Mutating a nanobody against a bacterial antibiotic biosynthesis monooxygenase

The target, a bacterial antibiotic biosynthesis monooxygenase: MNPGIAAAQSEVTVVIDYRARPGNADACRRELTALAAIVVEREPDCHGIELLVDVDDPHRILLVERWSSRAAYFGPHLETPYLNDFRERAAGFVAGPPEIRCWASCDSFAPARPRPA

The starting nanobody: QVQLVESGGGLVQPGGSLRLSCAASGFTFSDNLFSWVRQAPGEGFEWVSSIMPDGETFDGDSAKGRFTTSRDDAKNTLYLQMSNLQPEDTGVYYCATGPPRLLLLIRPSWGQGTQVTVSS

The site on the target combines helical residues, including Arg70, Phe74, Leu78, Arg87 and Glu88, with the strand residues Ile16 and Ile100 and a loop carrying Val94, Pro97 and Pro98. Numbering runs sequentially along each chain, not by an antibody scheme. Every structure and outcome here is computed from a model of the interface, not measured.

What does R107Y do to the starting design, where the binder's Arg107 in CDR3 rests against the target's Asn84 and forms a salt bridge with Glu88? Predicted affinity decreases sharply, and the model cannot place the mutant reliably. Tyrosine has no positive charge to offer Glu88, so losing the salt bridge is a likely cause.

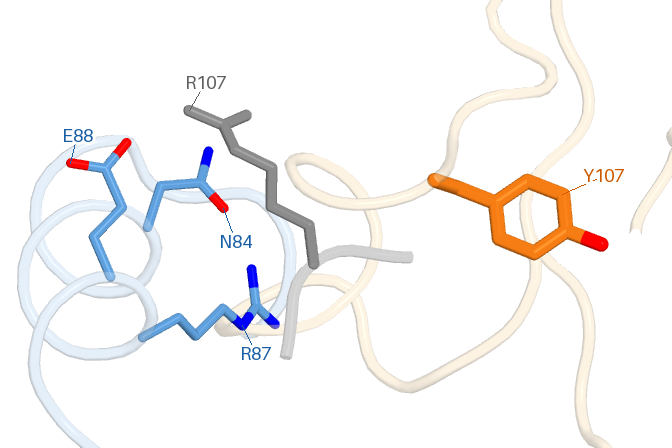
R107Y is overlaid on the earlier pose, with the old side chain gray, the new one orange and the target's Asn84, Arg87 and Glu88 blue. Here and below, any dashes link polar atoms that lie close in one sampled model; some don't hold up in repeat predictions, and the text doesn't count them.

How does S35Y+R101K fare? The binder's Ser35 in CDR1 only grazes the target's Glu79. Its Arg101 in CDR3 lies against the target's Pro97, hydrogen-bonds to the backbone of Pro97 and Pro98, and pairs with Glu99. The mutant is far less likely to bind, by the model, and has no dependable pose. Lysine keeps the charge but lacks arginine's spread of hydrogen-bond donors, while tyrosine may crowd its surroundings; either could be responsible.

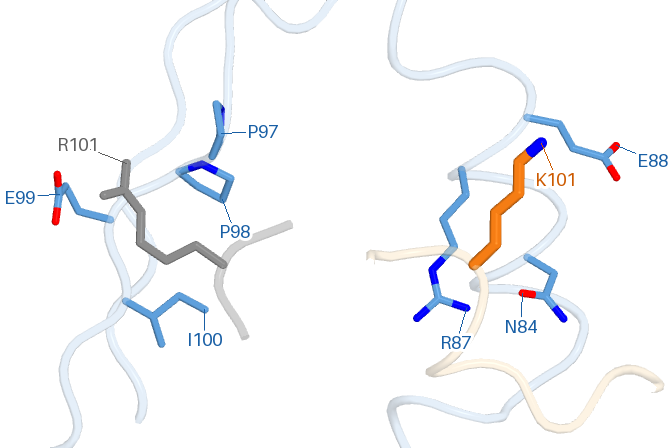
R101K is overlaid on the earlier pose near target residues including Pro97, Pro98 and Glu99.

What follows from M52R, which replaces a CDR2 methionine lying against the target's Phe74? Predicted affinity falls steeply. The new contacts are uncertain, but a charged group probably suits this hydrophobic spot less well than methionine does.

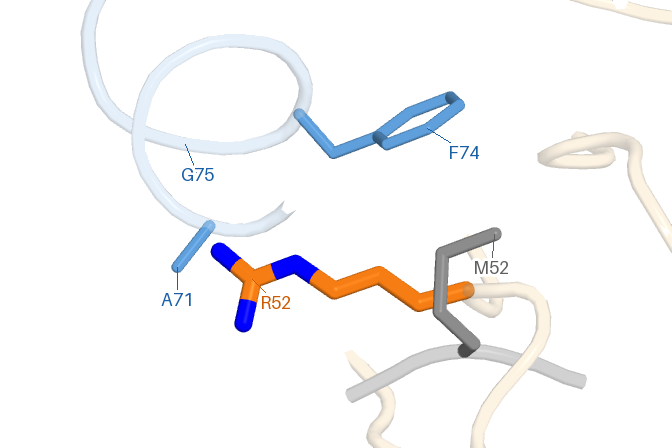
M52R is shown with the target's Ala71, Phe74 and Gly75.

The binder's Leu33 in CDR1 also touches the target's Phe74, so what does L33I do? Binding becomes less likely, by the model, and no clear pose emerges. Isoleucine is similarly hydrophobic but branches nearer the backbone, which suggests that shape matters here.

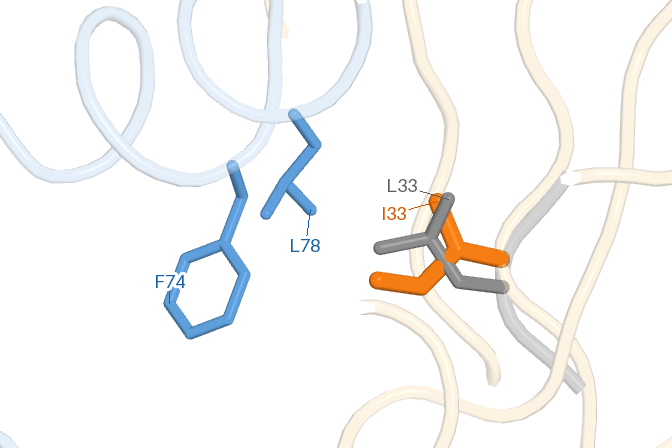
L33I is shown with the target's Phe74 and Leu78.

What happens with R101P, at the arginine that reaches the target's Pro97, Pro98 and Glu99? Predicted affinity decreases, and the mutant's placement is unresolved. Proline cannot supply arginine's hydrogen bonds or charge, and it may also constrain CDR3.

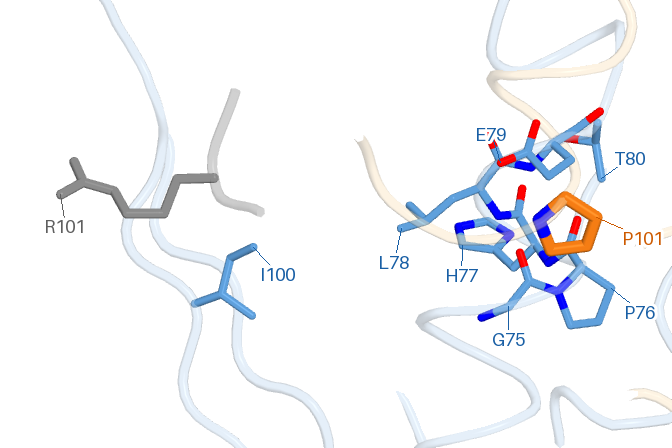
R101P is overlaid on the earlier pose, with the target's Gly75 through Thr80 and Ile100.

How does R101V, a small branched side chain in place of that same arginine, compare with the start? It is less likely to bind, by the model, with no trustworthy pose. Valine lacks proline's ring, so the missing polar contacts offer an explanation that fits both.

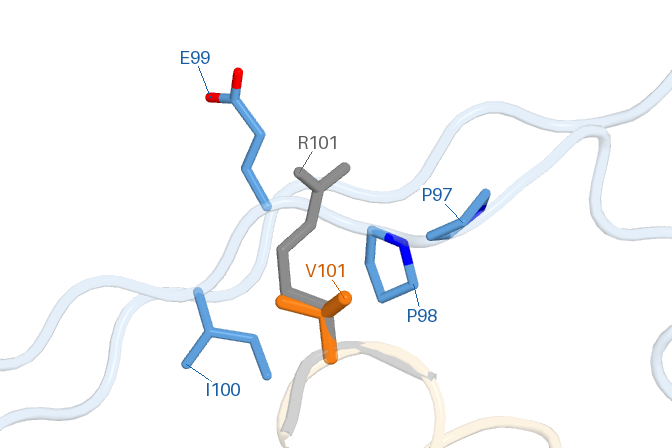
R101V is shown with the target's Pro97, Pro98, Glu99 and Ile100.

What comes of L33I+I106F? The binder's Leu33 touches the target's Phe74, while its Ile106 in CDR3 makes a backbone hydrogen bond to the target's Arg87. Predicted affinity drops greatly, leaving no reliable contacts to inspect. Since L33I alone costs less, I106F appears to add harm, perhaps because its ring displaces the loop.

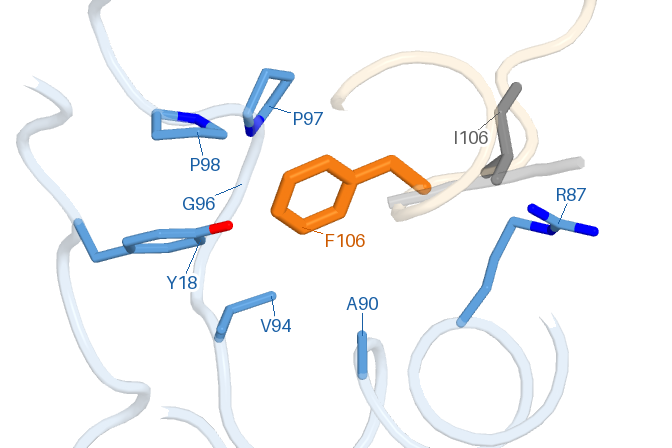
I106F is shown with target residues including Tyr18, Arg87, Ala90 and Val94.

What about R101L, which puts leucine where arginine meets the target's Pro97, Pro98 and Glu99? The model rates binding far less likely and settles on no pose. In the starting loop, hydrophobic bulk apparently cannot replace arginine's polar contacts, though why leucine costs more than valine is unclear.

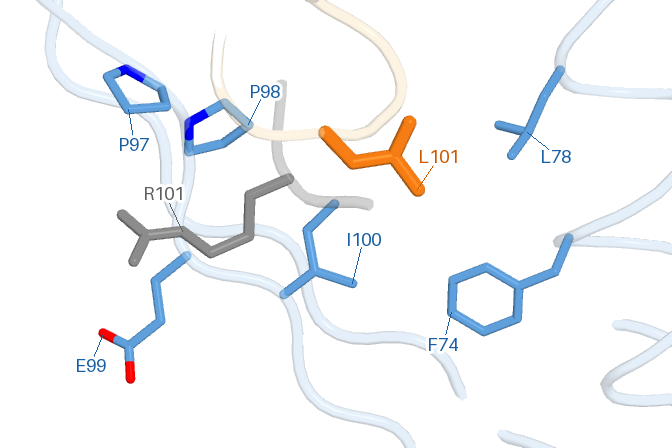
R101L is shown with the target's Phe74, Leu78 and Pro97 through Ile100.

What is the effect of R101H+L102I, at neighboring binder residues that both lean on the target's Pro97? Predicted affinity goes down, and the arrangement is uncertain. Histidine is shorter than arginine and mostly neutral, so it probably loses the salt bridge to the target's Glu99, but the effect of L102I cannot be separated.

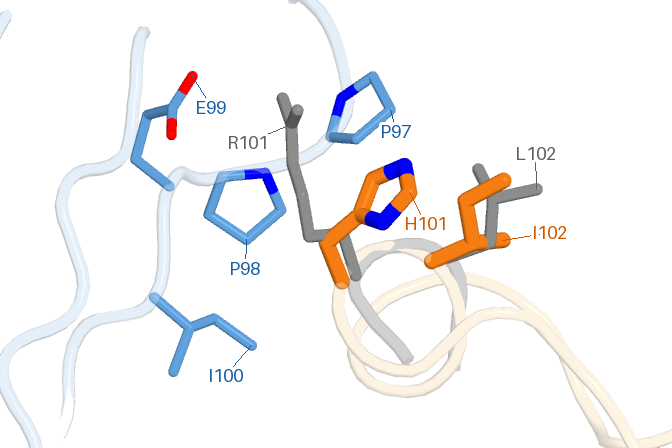
R101H+L102I is shown with the target's Pro97, Pro98, Glu99 and Ile100.

How does the design respond to L103E+P108R in CDR3? The binder's Leu103 sits against the target's Leu78 and hydrogen-bonds through its backbone to Arg87, while the binder's Pro108 just brushes the target's Glu79 and Arg87. Modelled binding becomes much less likely, with no convincing pose. Burying glutamate beside a leucine could be costly, as could placing arginine near the target's Arg87.

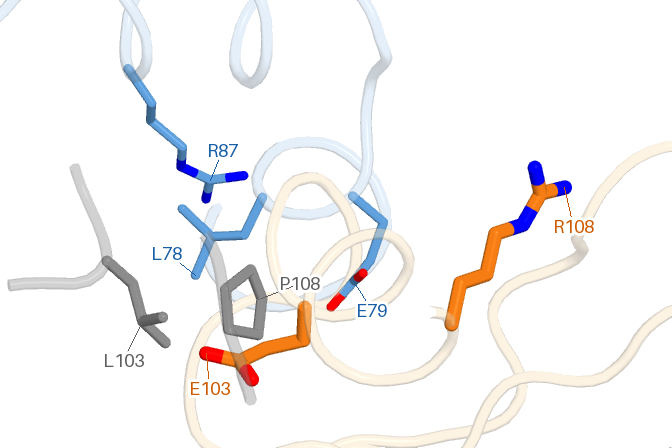
L103E+P108R is overlaid on the earlier pose beside the target's Leu78, Glu79 and Arg87.

What does L103T do, as an uncharged replacement for the leucine touching the target's Leu78 and Arg87? The decrease in predicted affinity is large. No firm pose is available, but threonine is probably too short and polar to cover Leu78. The starting nanobody remains the best design so far.

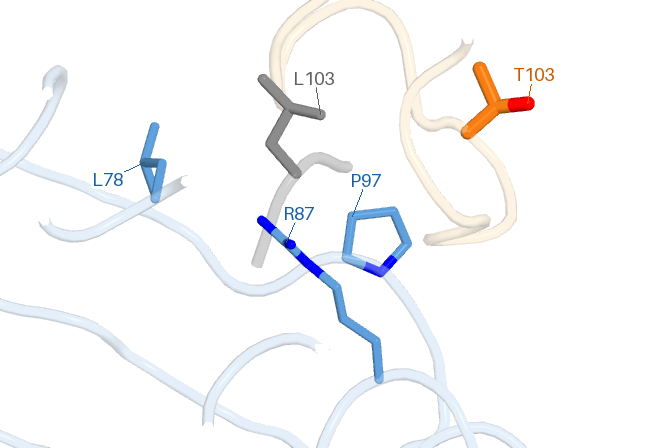
L103T is overlaid on the earlier pose beside the target's Leu78, Arg87 and Pro97.

What happens with P100I, at a CDR3 proline that only skims the target's Ile100? Predicted affinity increases greatly, and this becomes the best design so far. The new isoleucine makes no lasting target contact. Elsewhere, the binder's Ser50 gains a hydrogen bond to the backbone of the target's Phe74, its Leu103 reaches that same residue, and its Leu104 meets the target's Leu83. The binder's Arg101 gives up its contacts with the target's Pro97 and Pro98. Removing proline probably lets CDR3 resettle with its leucines better seated.

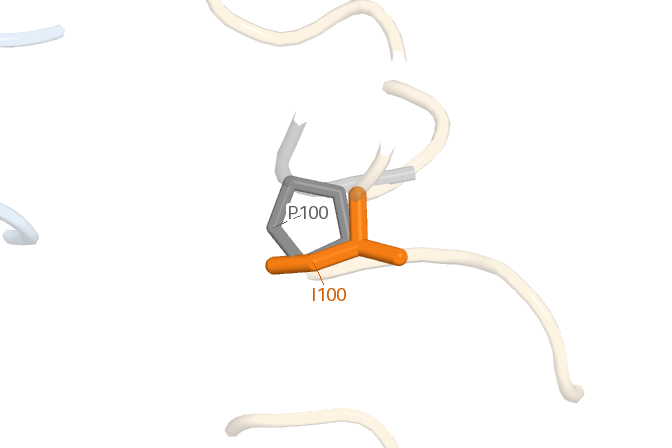
P100I is shown with no target residue near enough to draw.

With P100I in place, what does N32H do at a CDR1 position that has no stable contact with the target? The mutant is more likely to bind, by the model, and is carried forward. Histidine makes no consistent contact either, so the contacts do not explain the gain.

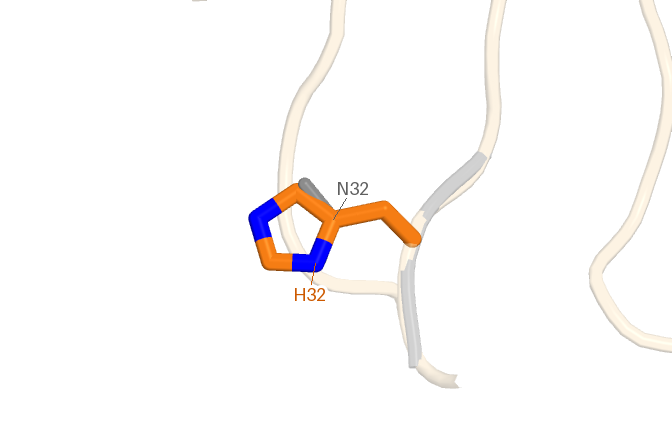
N32H is shown with no target residue within drawing range.

How does L104Y fare on top of P100I+N32H, where this CDR3 leucine nestles among the target's Ile16, Leu83, Pro98 and Ile100? Predicted affinity decreases sharply, so leucine stays. Tyrosine keeps the contacts with the target's Ile16, Leu83 and Ile100, touches Tyr73 and hydrogen-bonds to Tyr73 and His77, but loses Pro98. The binder's Leu105 also gains contact with the target's Pro97. The new bonds may not repay the cost of fitting a larger, more polar group into a hydrophobic pocket.

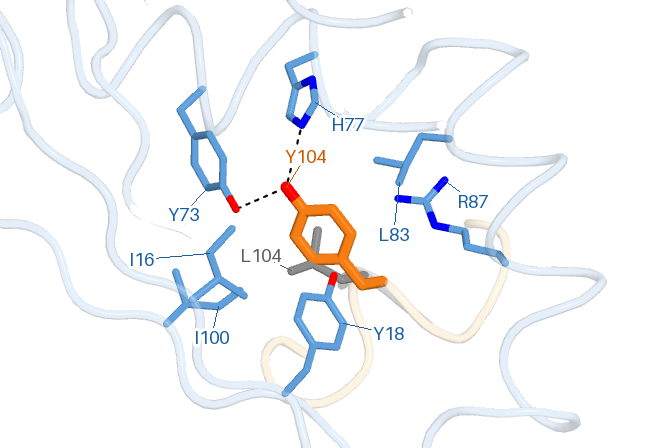
L104Y is shown with target residues including Ile16, Tyr73, His77, Leu83 and Ile100.

What does I100M do, given that the binder's Ile100 has no persistent target contact? Predicted affinity is essentially unchanged, and isoleucine is kept. Methionine makes only glancing contact with the target's Phe74. This fits the idea that the earlier gain comes from removing proline more than from adding isoleucine in particular.

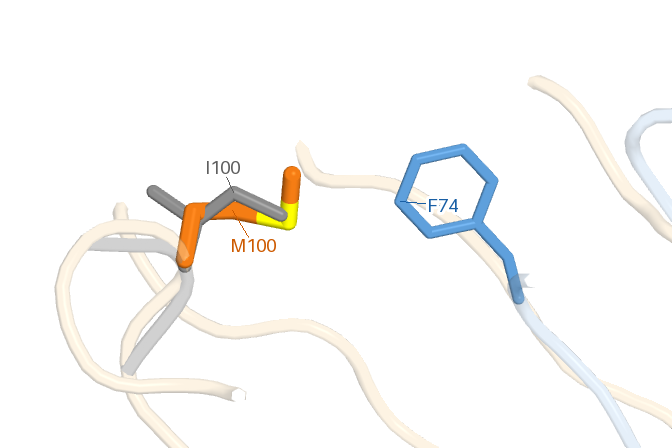
I100M is shown with the target's Phe74.

What results from G98L+I106V in CDR3? The binder's Gly98 has no regular target contact, while its Ile106 hydrogen-bonds through the backbone to the target's Arg87. Predicted affinity increases, and both mutations join the best design so far. The new leucine rests on the target's Leu78, and valine keeps the backbone bond. The binder's Leu103 and Leu105 gain contacts with the target's Ile100 and Pro97, respectively, while its Pro108 loses contact with the target's Arg87. Covering Leu78 is a plausible reason, but neither mutation is tested alone.

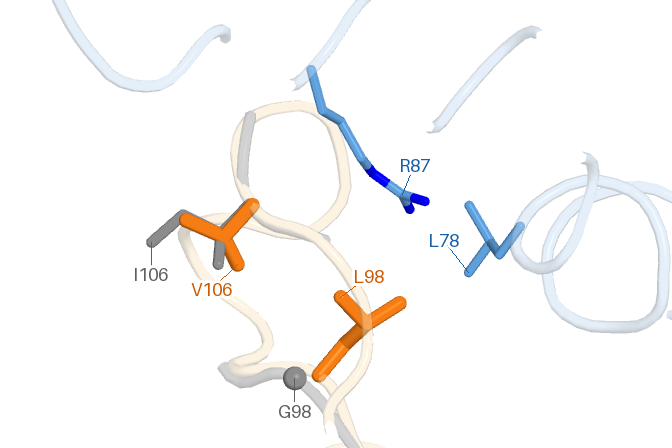
G98L+I106V is shown with the target's Leu78 and Arg87.

The best design overall carries N32H+G98L+P100I+I106V. By the model it is far more likely to bind than the start, and its interface is predicted with confidence.

Its sequence is: QVQLVESGGGLVQPGGSLRLSCAASGFTFSDHLFSWVRQAPGEGFEWVSSIMPDGETFDGDSAKGRFTTSRDDAKNTLYLQMSNLQPEDTGVYYCATLPIRLLLLVRPSWGQGTQVTVSS

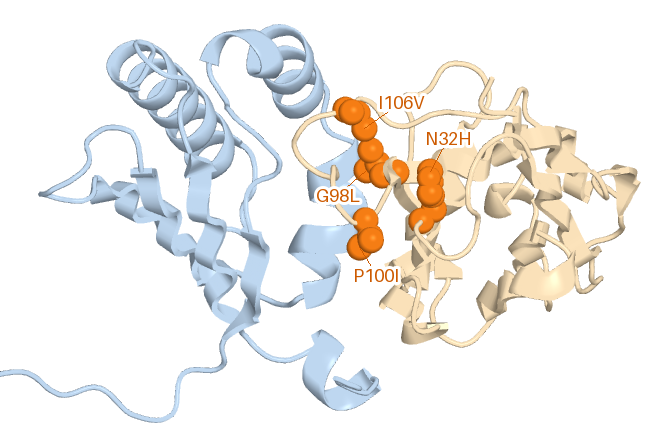
The whole final complex is shown with the target pale blue, the binder pale orange and the side chains that differ from the start as orange spheres.

Against this target, the predictions favor a closely fitted hydrophobic core. The binder's Leu33, Met52, Phe58 and Leu103 surround the target's Phe74, and its Trp47 covers the target's Gly75 and Pro76. In CDR3, Leu98 and Leu103 cover the target's Leu78, Leu104 fills the pocket by the target's Ile16 and Leu83, and Leu102 and Leu105 lie along the target loop around Pro97.

Polar contacts frame that core. The binder's Glu56 and Arg107 supply opposite charges to the target's Arg70 and Glu88, its small Ser35 hydrogen-bonds to the target's Glu79, and its backbone at positions 103 and 106 holds the target's Arg87. Arginine is favored at binder position 101 in the starting loop, although it is not among the final design's main contacts.

On the binder, the predictions favor isoleucine or methionine over proline at position 100, and histidine over asparagine at 32. They argue against isoleucine at 33, arginine at 52, short polar or charged side chains at 103, tyrosine at 104 or 107, and probably a bulky ring at 106.